# Minibinder interface with NusB

The target is the bacterial transcription antitermination protein NusB.

Target sequence: MRAESKIRARALQLLYAWDVTDALSLQVIAAGFSNLAGRMSKVIAAAELLAGNVVADVDRLDAEIGSAADNWRLERIGAVERNILRLAVYELHVRAVPPRVAIDEAIQLAHWFAGSKAPGFVNGVLDTIARRMGRL

Starting binder sequence: MKEREKLKKVLERNKELFEEDSDFEKLLEEALFILDKIKDPHAQRIFIRIVANMLEMEKEDRQ

Every structure and every effect described here comes from a computational prediction, not a measurement.

## Binder helix 2 and its flanking loops

Round 1 makes the edit I38L, and predicted binding goes down sharply. Binder Ile38, in the loop after helix 2, rests against target Val20 and Thr21. With leucine, the binder cannot be reliably placed on the target. The two side chains are equally large and both hydrophobic, so this spot probably depends on isoleucine's shape, which branches next to the backbone.

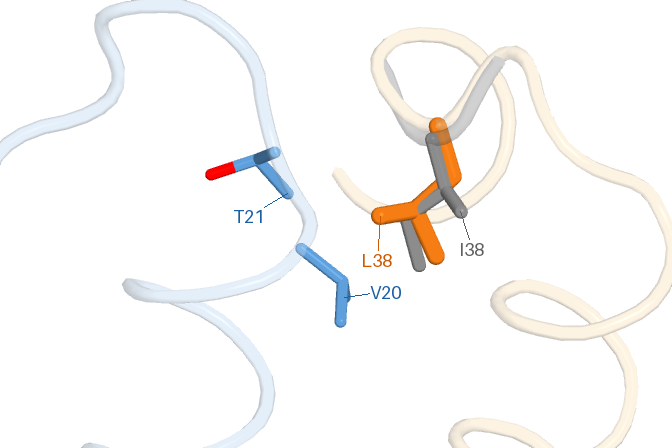
I38L overlaid on the parent's pose near target Val20 and Thr21, with the old side chain gray, the new one orange and target residues blue. Only one of the repeated predictions is pictured each time, with dashes for its possible hydrogen bonds; the text counts only contacts that most of the models share.

In round 2, the binder bearing I34F is predicted to underperform the parent sequence, meaning the best design so far. Binder Ile34, on helix 2, fits among target Leu24, Ile29 and Phe33, whereas the variant's binding position is uncertain. A rigid aromatic ring may be too bulky for this hydrophobic cluster.

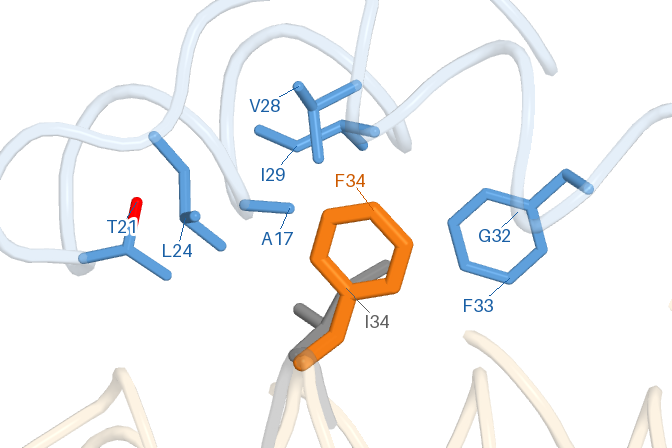
I34F overlaid on the parent's pose, among target residues including Leu24, Ile29 and Phe33.

Round 3 places E19Q in the parent sequence, leaving modelled binding about where it was. Binder Glu19, in the loop before helix 2, has no consistent target contact, while glutamine lies against target Arg39. That added contact seems to count for little, and Glu19 stays.

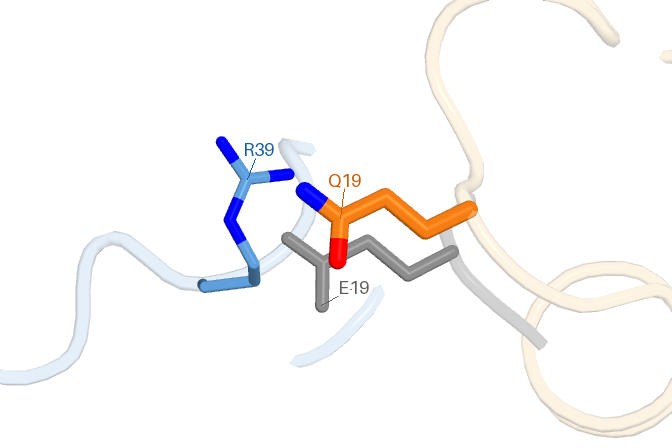
E19Q beside target Arg39.

## Binder helices 3 and 1

With E58V in round 4, predicted binding goes down. Binder Glu58, on helix 3, forms a salt bridge with target Arg10 and touches target Met40. The valine variant has no dependable placement. A short, neutral side chain cannot pair with arginine, which may account for the loss.

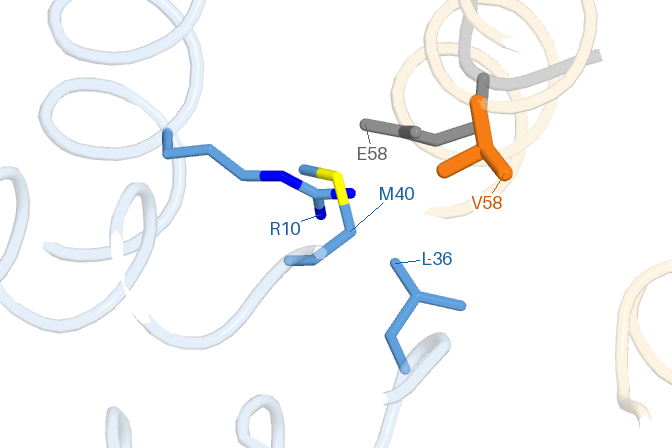
E58V overlaid on the parent's pose, with target Arg10, Leu36 and Met40.

The binder bearing I46Y, in round 5, is expected to bind less well than the parent sequence. Binder Ile46, on helix 3, lies against target Tyr16, and after the edit the arrangement of the complex is uncertain. There may be too little room here for a large ring.

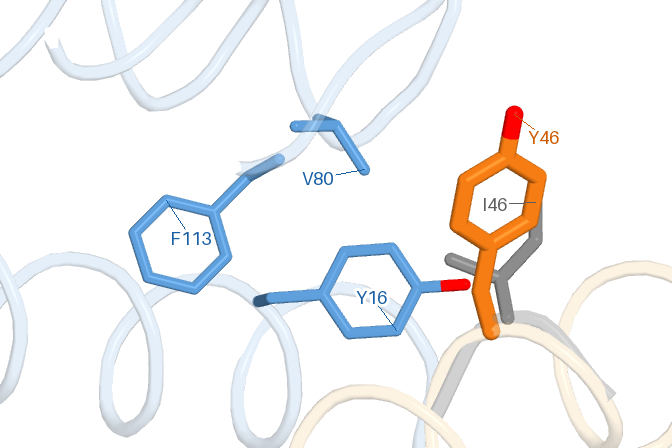
I46Y with target Tyr16, Val80 and Phe113.

In round 6, L17V leaves computed binding essentially unchanged. Neither leucine nor valine at this helix 1 position keeps contact with the target. Elsewhere, binder Glu19 gains a salt bridge to target Arg39 and binder Ile38 loses touch with target Thr21, with no evident net effect. The edit is not kept.

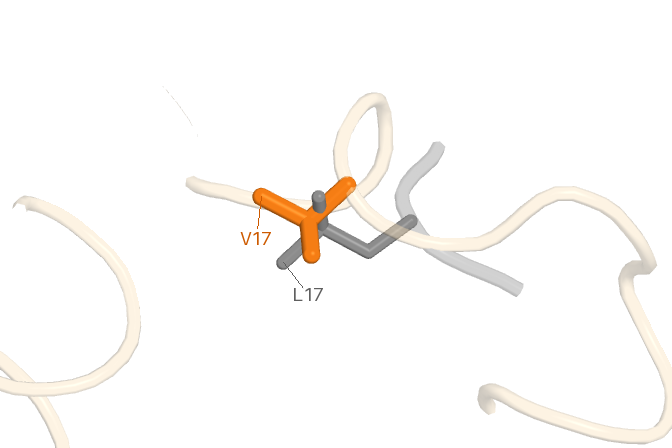
L17V, with no target residue near enough to draw.

What happens with F47K in round 7 is that predicted binding falls steeply. Binder Phe47, on helix 3, nestles against target Ala17 and Phe33. With lysine, no reliable binding position emerges. The likely cost is twofold: hydrophobic packing is lost, and a charge would have to sit against a nonpolar surface. The parent sequence is still the starting design.

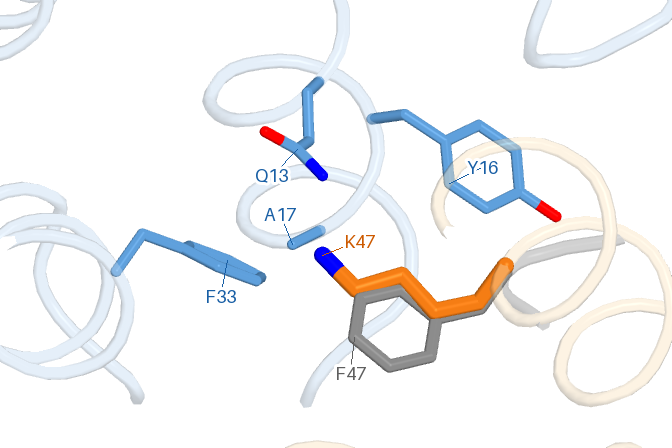
F47K overlaid on the parent's pose, with target Gln13, Tyr16, Ala17 and Phe33.

## Around target Arg10 and Trp112

In round 8, the binder bearing L27Y is predicted to outperform the parent sequence. Binder Leu27, on helix 2, contacts target Phe33 and Leu36. Tyrosine keeps both contacts and adds a hydrogen bond to target Arg10. A ring tipped with a hydroxyl plausibly suits this border between nonpolar and charged surface. L27Y joins the parent sequence.

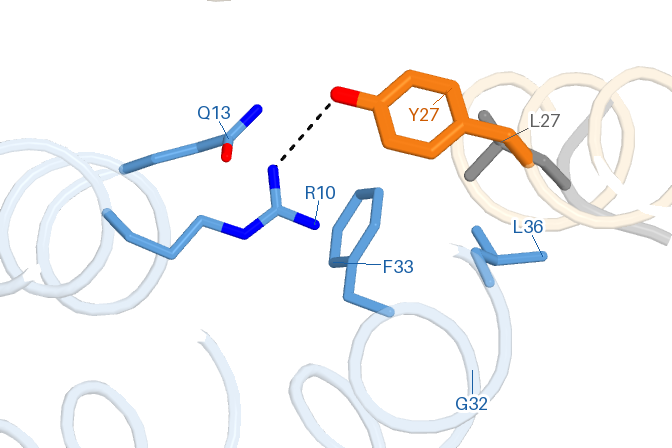
L27Y among target residues including Arg10, Phe33 and Leu36.

E60M, placed in the new parent sequence in round 9, shifts predicted binding favorably. Binder Glu60, on helix 3, only grazes target Trp112, and methionine has no consistent target contact, so the contacts do not explain the gain. Removing a negative charge near the interface might help. E60M is carried forward.

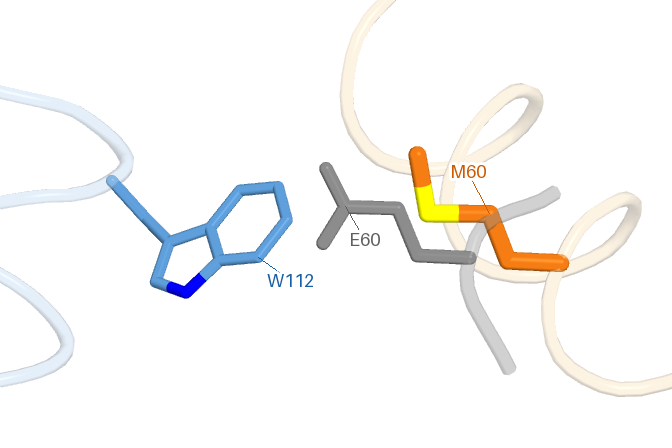
E60M near target Trp112.

With M54Y in round 10, modelled binding stays about level. Binder Met54, on helix 3, lies against target Ala9, Arg10 and Phe113. Tyrosine retains the first two but trades target Phe113 for Gln13 and Leu36. The exchange appears roughly even, and Met54 remains.

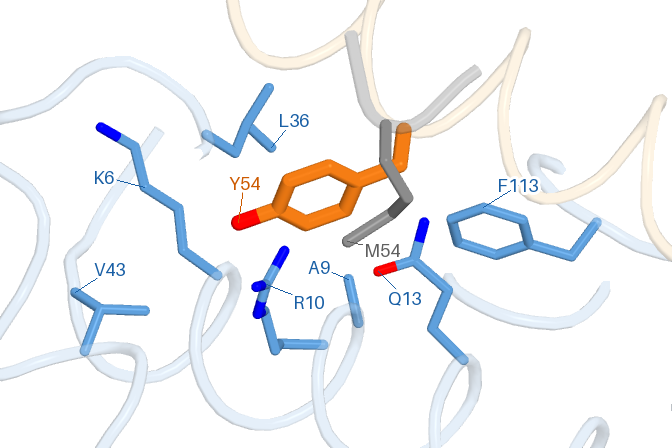
M54Y among target residues including Ala9, Arg10, Gln13, Leu36 and Phe113.

## The target surface from Leu24 to Leu36

In round 11, the binder bearing F18Y is predicted to fall far short of the parent sequence. Binder Phe18, in the loop before helix 2, leans on target Leu36, and so does tyrosine. Binder Glu30 even gains a hydrogen bond to target Asn35, and binder Met54 a contact with target Gln13. These contacts do not explain the drop. One possibility is that the added hydroxyl is shielded from water without finding a partner. Phe18 stays.

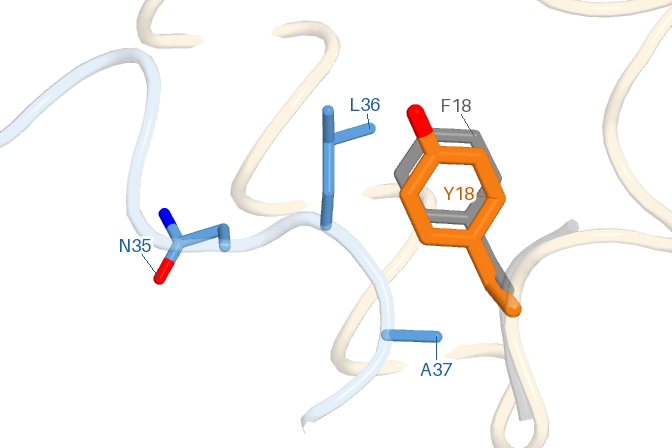
F18Y with target Asn35, Leu36 and Ala37.

Round 12 puts D23V into the parent sequence, and expected binding hardly moves. Aspartate and valine alike only brush target Asn35 from this helix 2 position, which suggests that it is peripheral. Binder Met54 again picks up target Gln13, without apparent benefit. The edit is dropped.

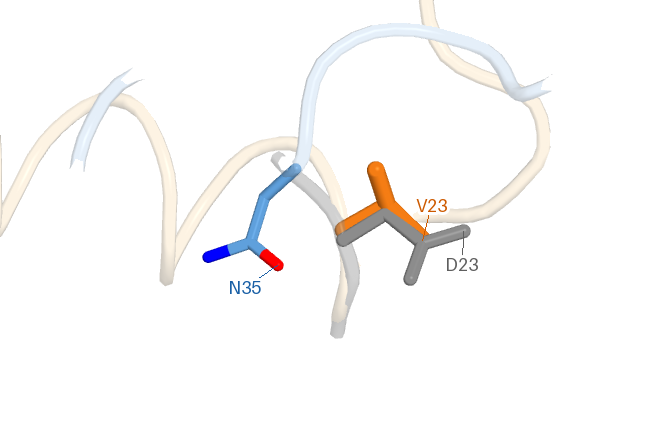
D23V beside target Asn35.

With F33I in round 13, predicted binding goes down. The binder's Phe33, on helix 2, rests on target Leu24, but isoleucine makes no lasting target contact. Hydrophobic character alone seems insufficient, and the position probably needs the ring's reach. The binder keeps Phe33.

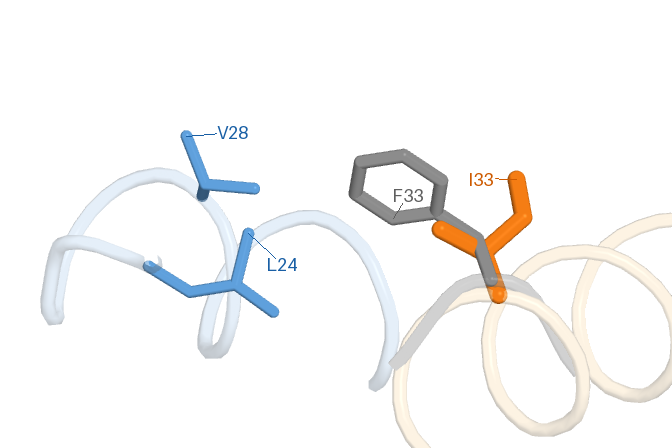
F33I with target Leu24 and Val28.

## Binder helix 1 and the length of helix 3

In round 14, the binder bearing E16L is predicted to perform like the parent sequence. Neither side chain at this helix 1 position engages the target consistently, which probably explains why exchanging a charge for a hydrophobic group matters so little. Binder Glu16 is retained.

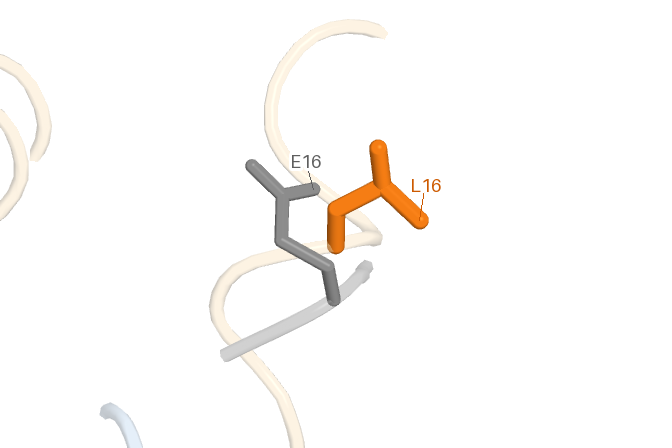
E16L, with no target residue close enough to show.

N53R, placed in the parent sequence in round 15, gives a large favorable shift in predicted binding. Binder Asn53, on helix 3, hydrogen bonds to the backbone of target Trp112 and contacts target Phe113. Arginine does the same, while binder Val51 newly meets target Phe33. The unchanged partners at position 53 leave the size of the gain unexplained. Arginine's longer side chain may reach the backbone with better geometry, and its positive charge may suit the nearby aromatic rings. N53R joins the parent sequence.

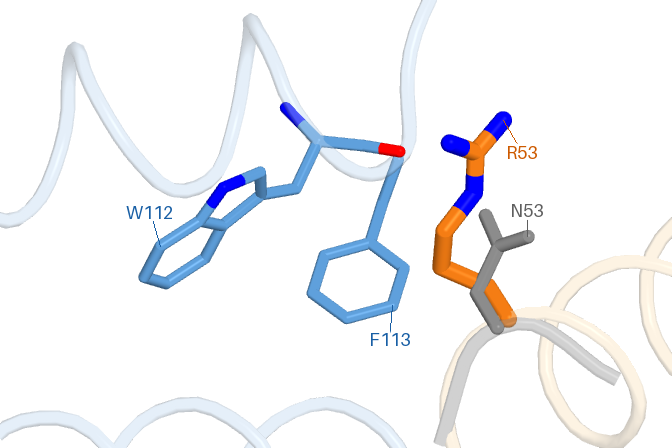
N53R with target Trp112 and Phe113.

What happens with I46T in round 16 is that computed binding stays put. Threonine preserves binder Ile46's contact with target Tyr16, and binder Arg49 gains a hydrogen bond to the backbone of target Phe113. Taken with I46Y, made in an earlier parent sequence, this suggests that a compact, branched shape matters more here than being wholly nonpolar. Ile46 stays.

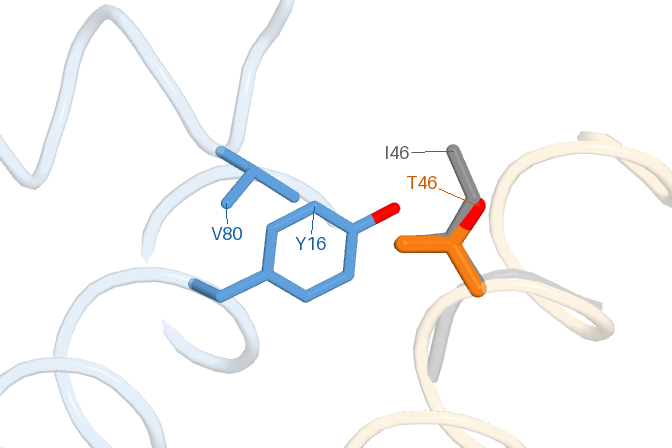
I46T with target Tyr16 and Val80.

In round 17, the binder bearing F47W is expected to bind about as well as the parent sequence. Tryptophan keeps phenylalanine's contacts with target Ala17 and Phe33 and also reaches target Gln13 and Tyr16. Binder Ile34 swaps target Leu24 for Ala17, binder Arg53 gains a backbone hydrogen bond to target Trp112, and binder Val51 loses target Phe33. These changes seem to cancel out. The site apparently accepts a larger aromatic residue, in contrast to lysine, but the edit is not kept.

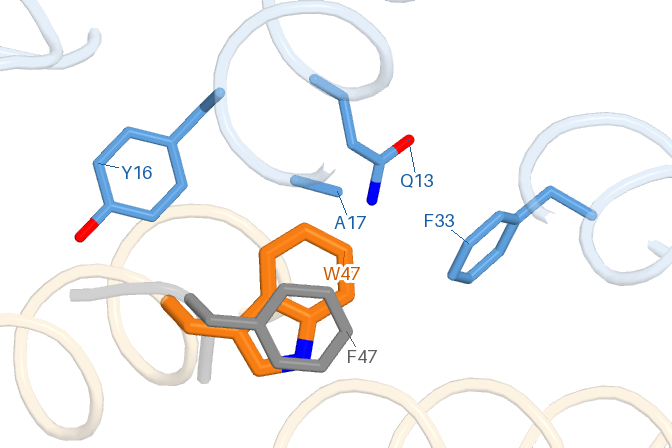
F47W with target Gln13, Tyr16, Ala17 and Phe33.

R62Q, in round 18, leaves predicted binding about where it was. Binder Arg62, at the end of helix 3, only skims target Leu36, and glutamine has no regular target contact. Binder Glu58 regains its salt bridge to target Arg10, which the parent sequence now lacks, to no clear advantage. Position 62 looks peripheral and stays arginine.

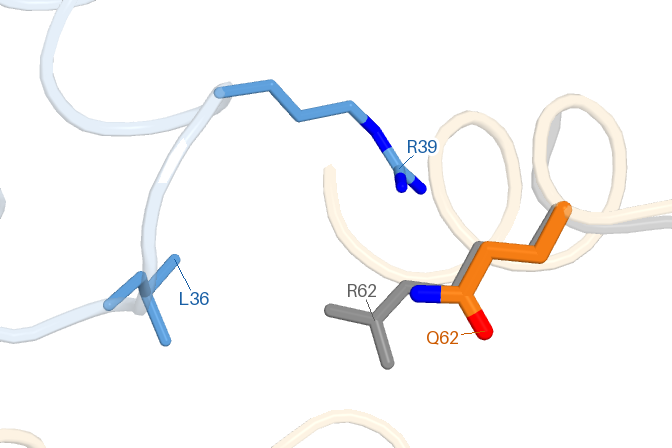
R62Q with target Leu36 and Arg39.

## The whole interface

The best design carries L27Y, E60M and N53R. It is predicted to bind far better than the starting design, and its interface is modelled with confidence.

Final binder sequence: MKEREKLKKVLERNKELFEEDSDFEKYLEEALFILDKIKDPHAQRIFIRIVARMLEMEKMDRQ

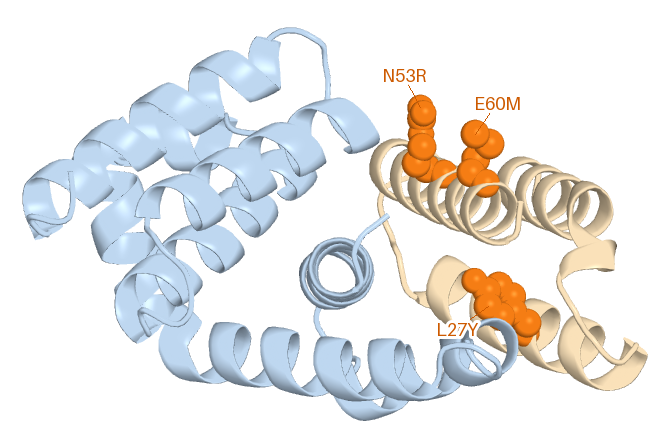
The final complex, with the target pale blue, the binder pale orange and the side chains changed by L27Y, E60M and N53R as orange spheres.

The predictions favor a closely fitted hydrophobic core built from binder helices 2 and 3 and the nearby loops. Binder position 47 suits an aromatic side chain, phenylalanine or tryptophan, against target Ala17 and Phe33. Isoleucine is preferred at binder positions 34 and 38, and a compact isoleucine or threonine at 46, opposite target Tyr16. Phenylalanines at binder positions 18 and 33 cover target Leu36 and Leu24, respectively. Binder position 54 accepts methionine or tyrosine.

Around that core, the largest predicted gain comes from arginine at binder position 53, beside target Trp112 and Phe113. Tyrosine is favored at binder position 27, against target Phe33 and Leu36, and glutamate over valine at 58, although neither keeps its link to target Arg10 in the final model. Methionine is favored over glutamate at binder position 60 for reasons the contacts do not reveal.

In the binder, the predictions argue against lysine at 47, bulky rings at 34 and 46, and a shorter side chain at 33. Conservative edits also deserve caution, since I38L and F18Y both cause large predicted losses. The edits tried at peripheral binder positions 16, 17, 19, 23 and 62 make little predicted difference.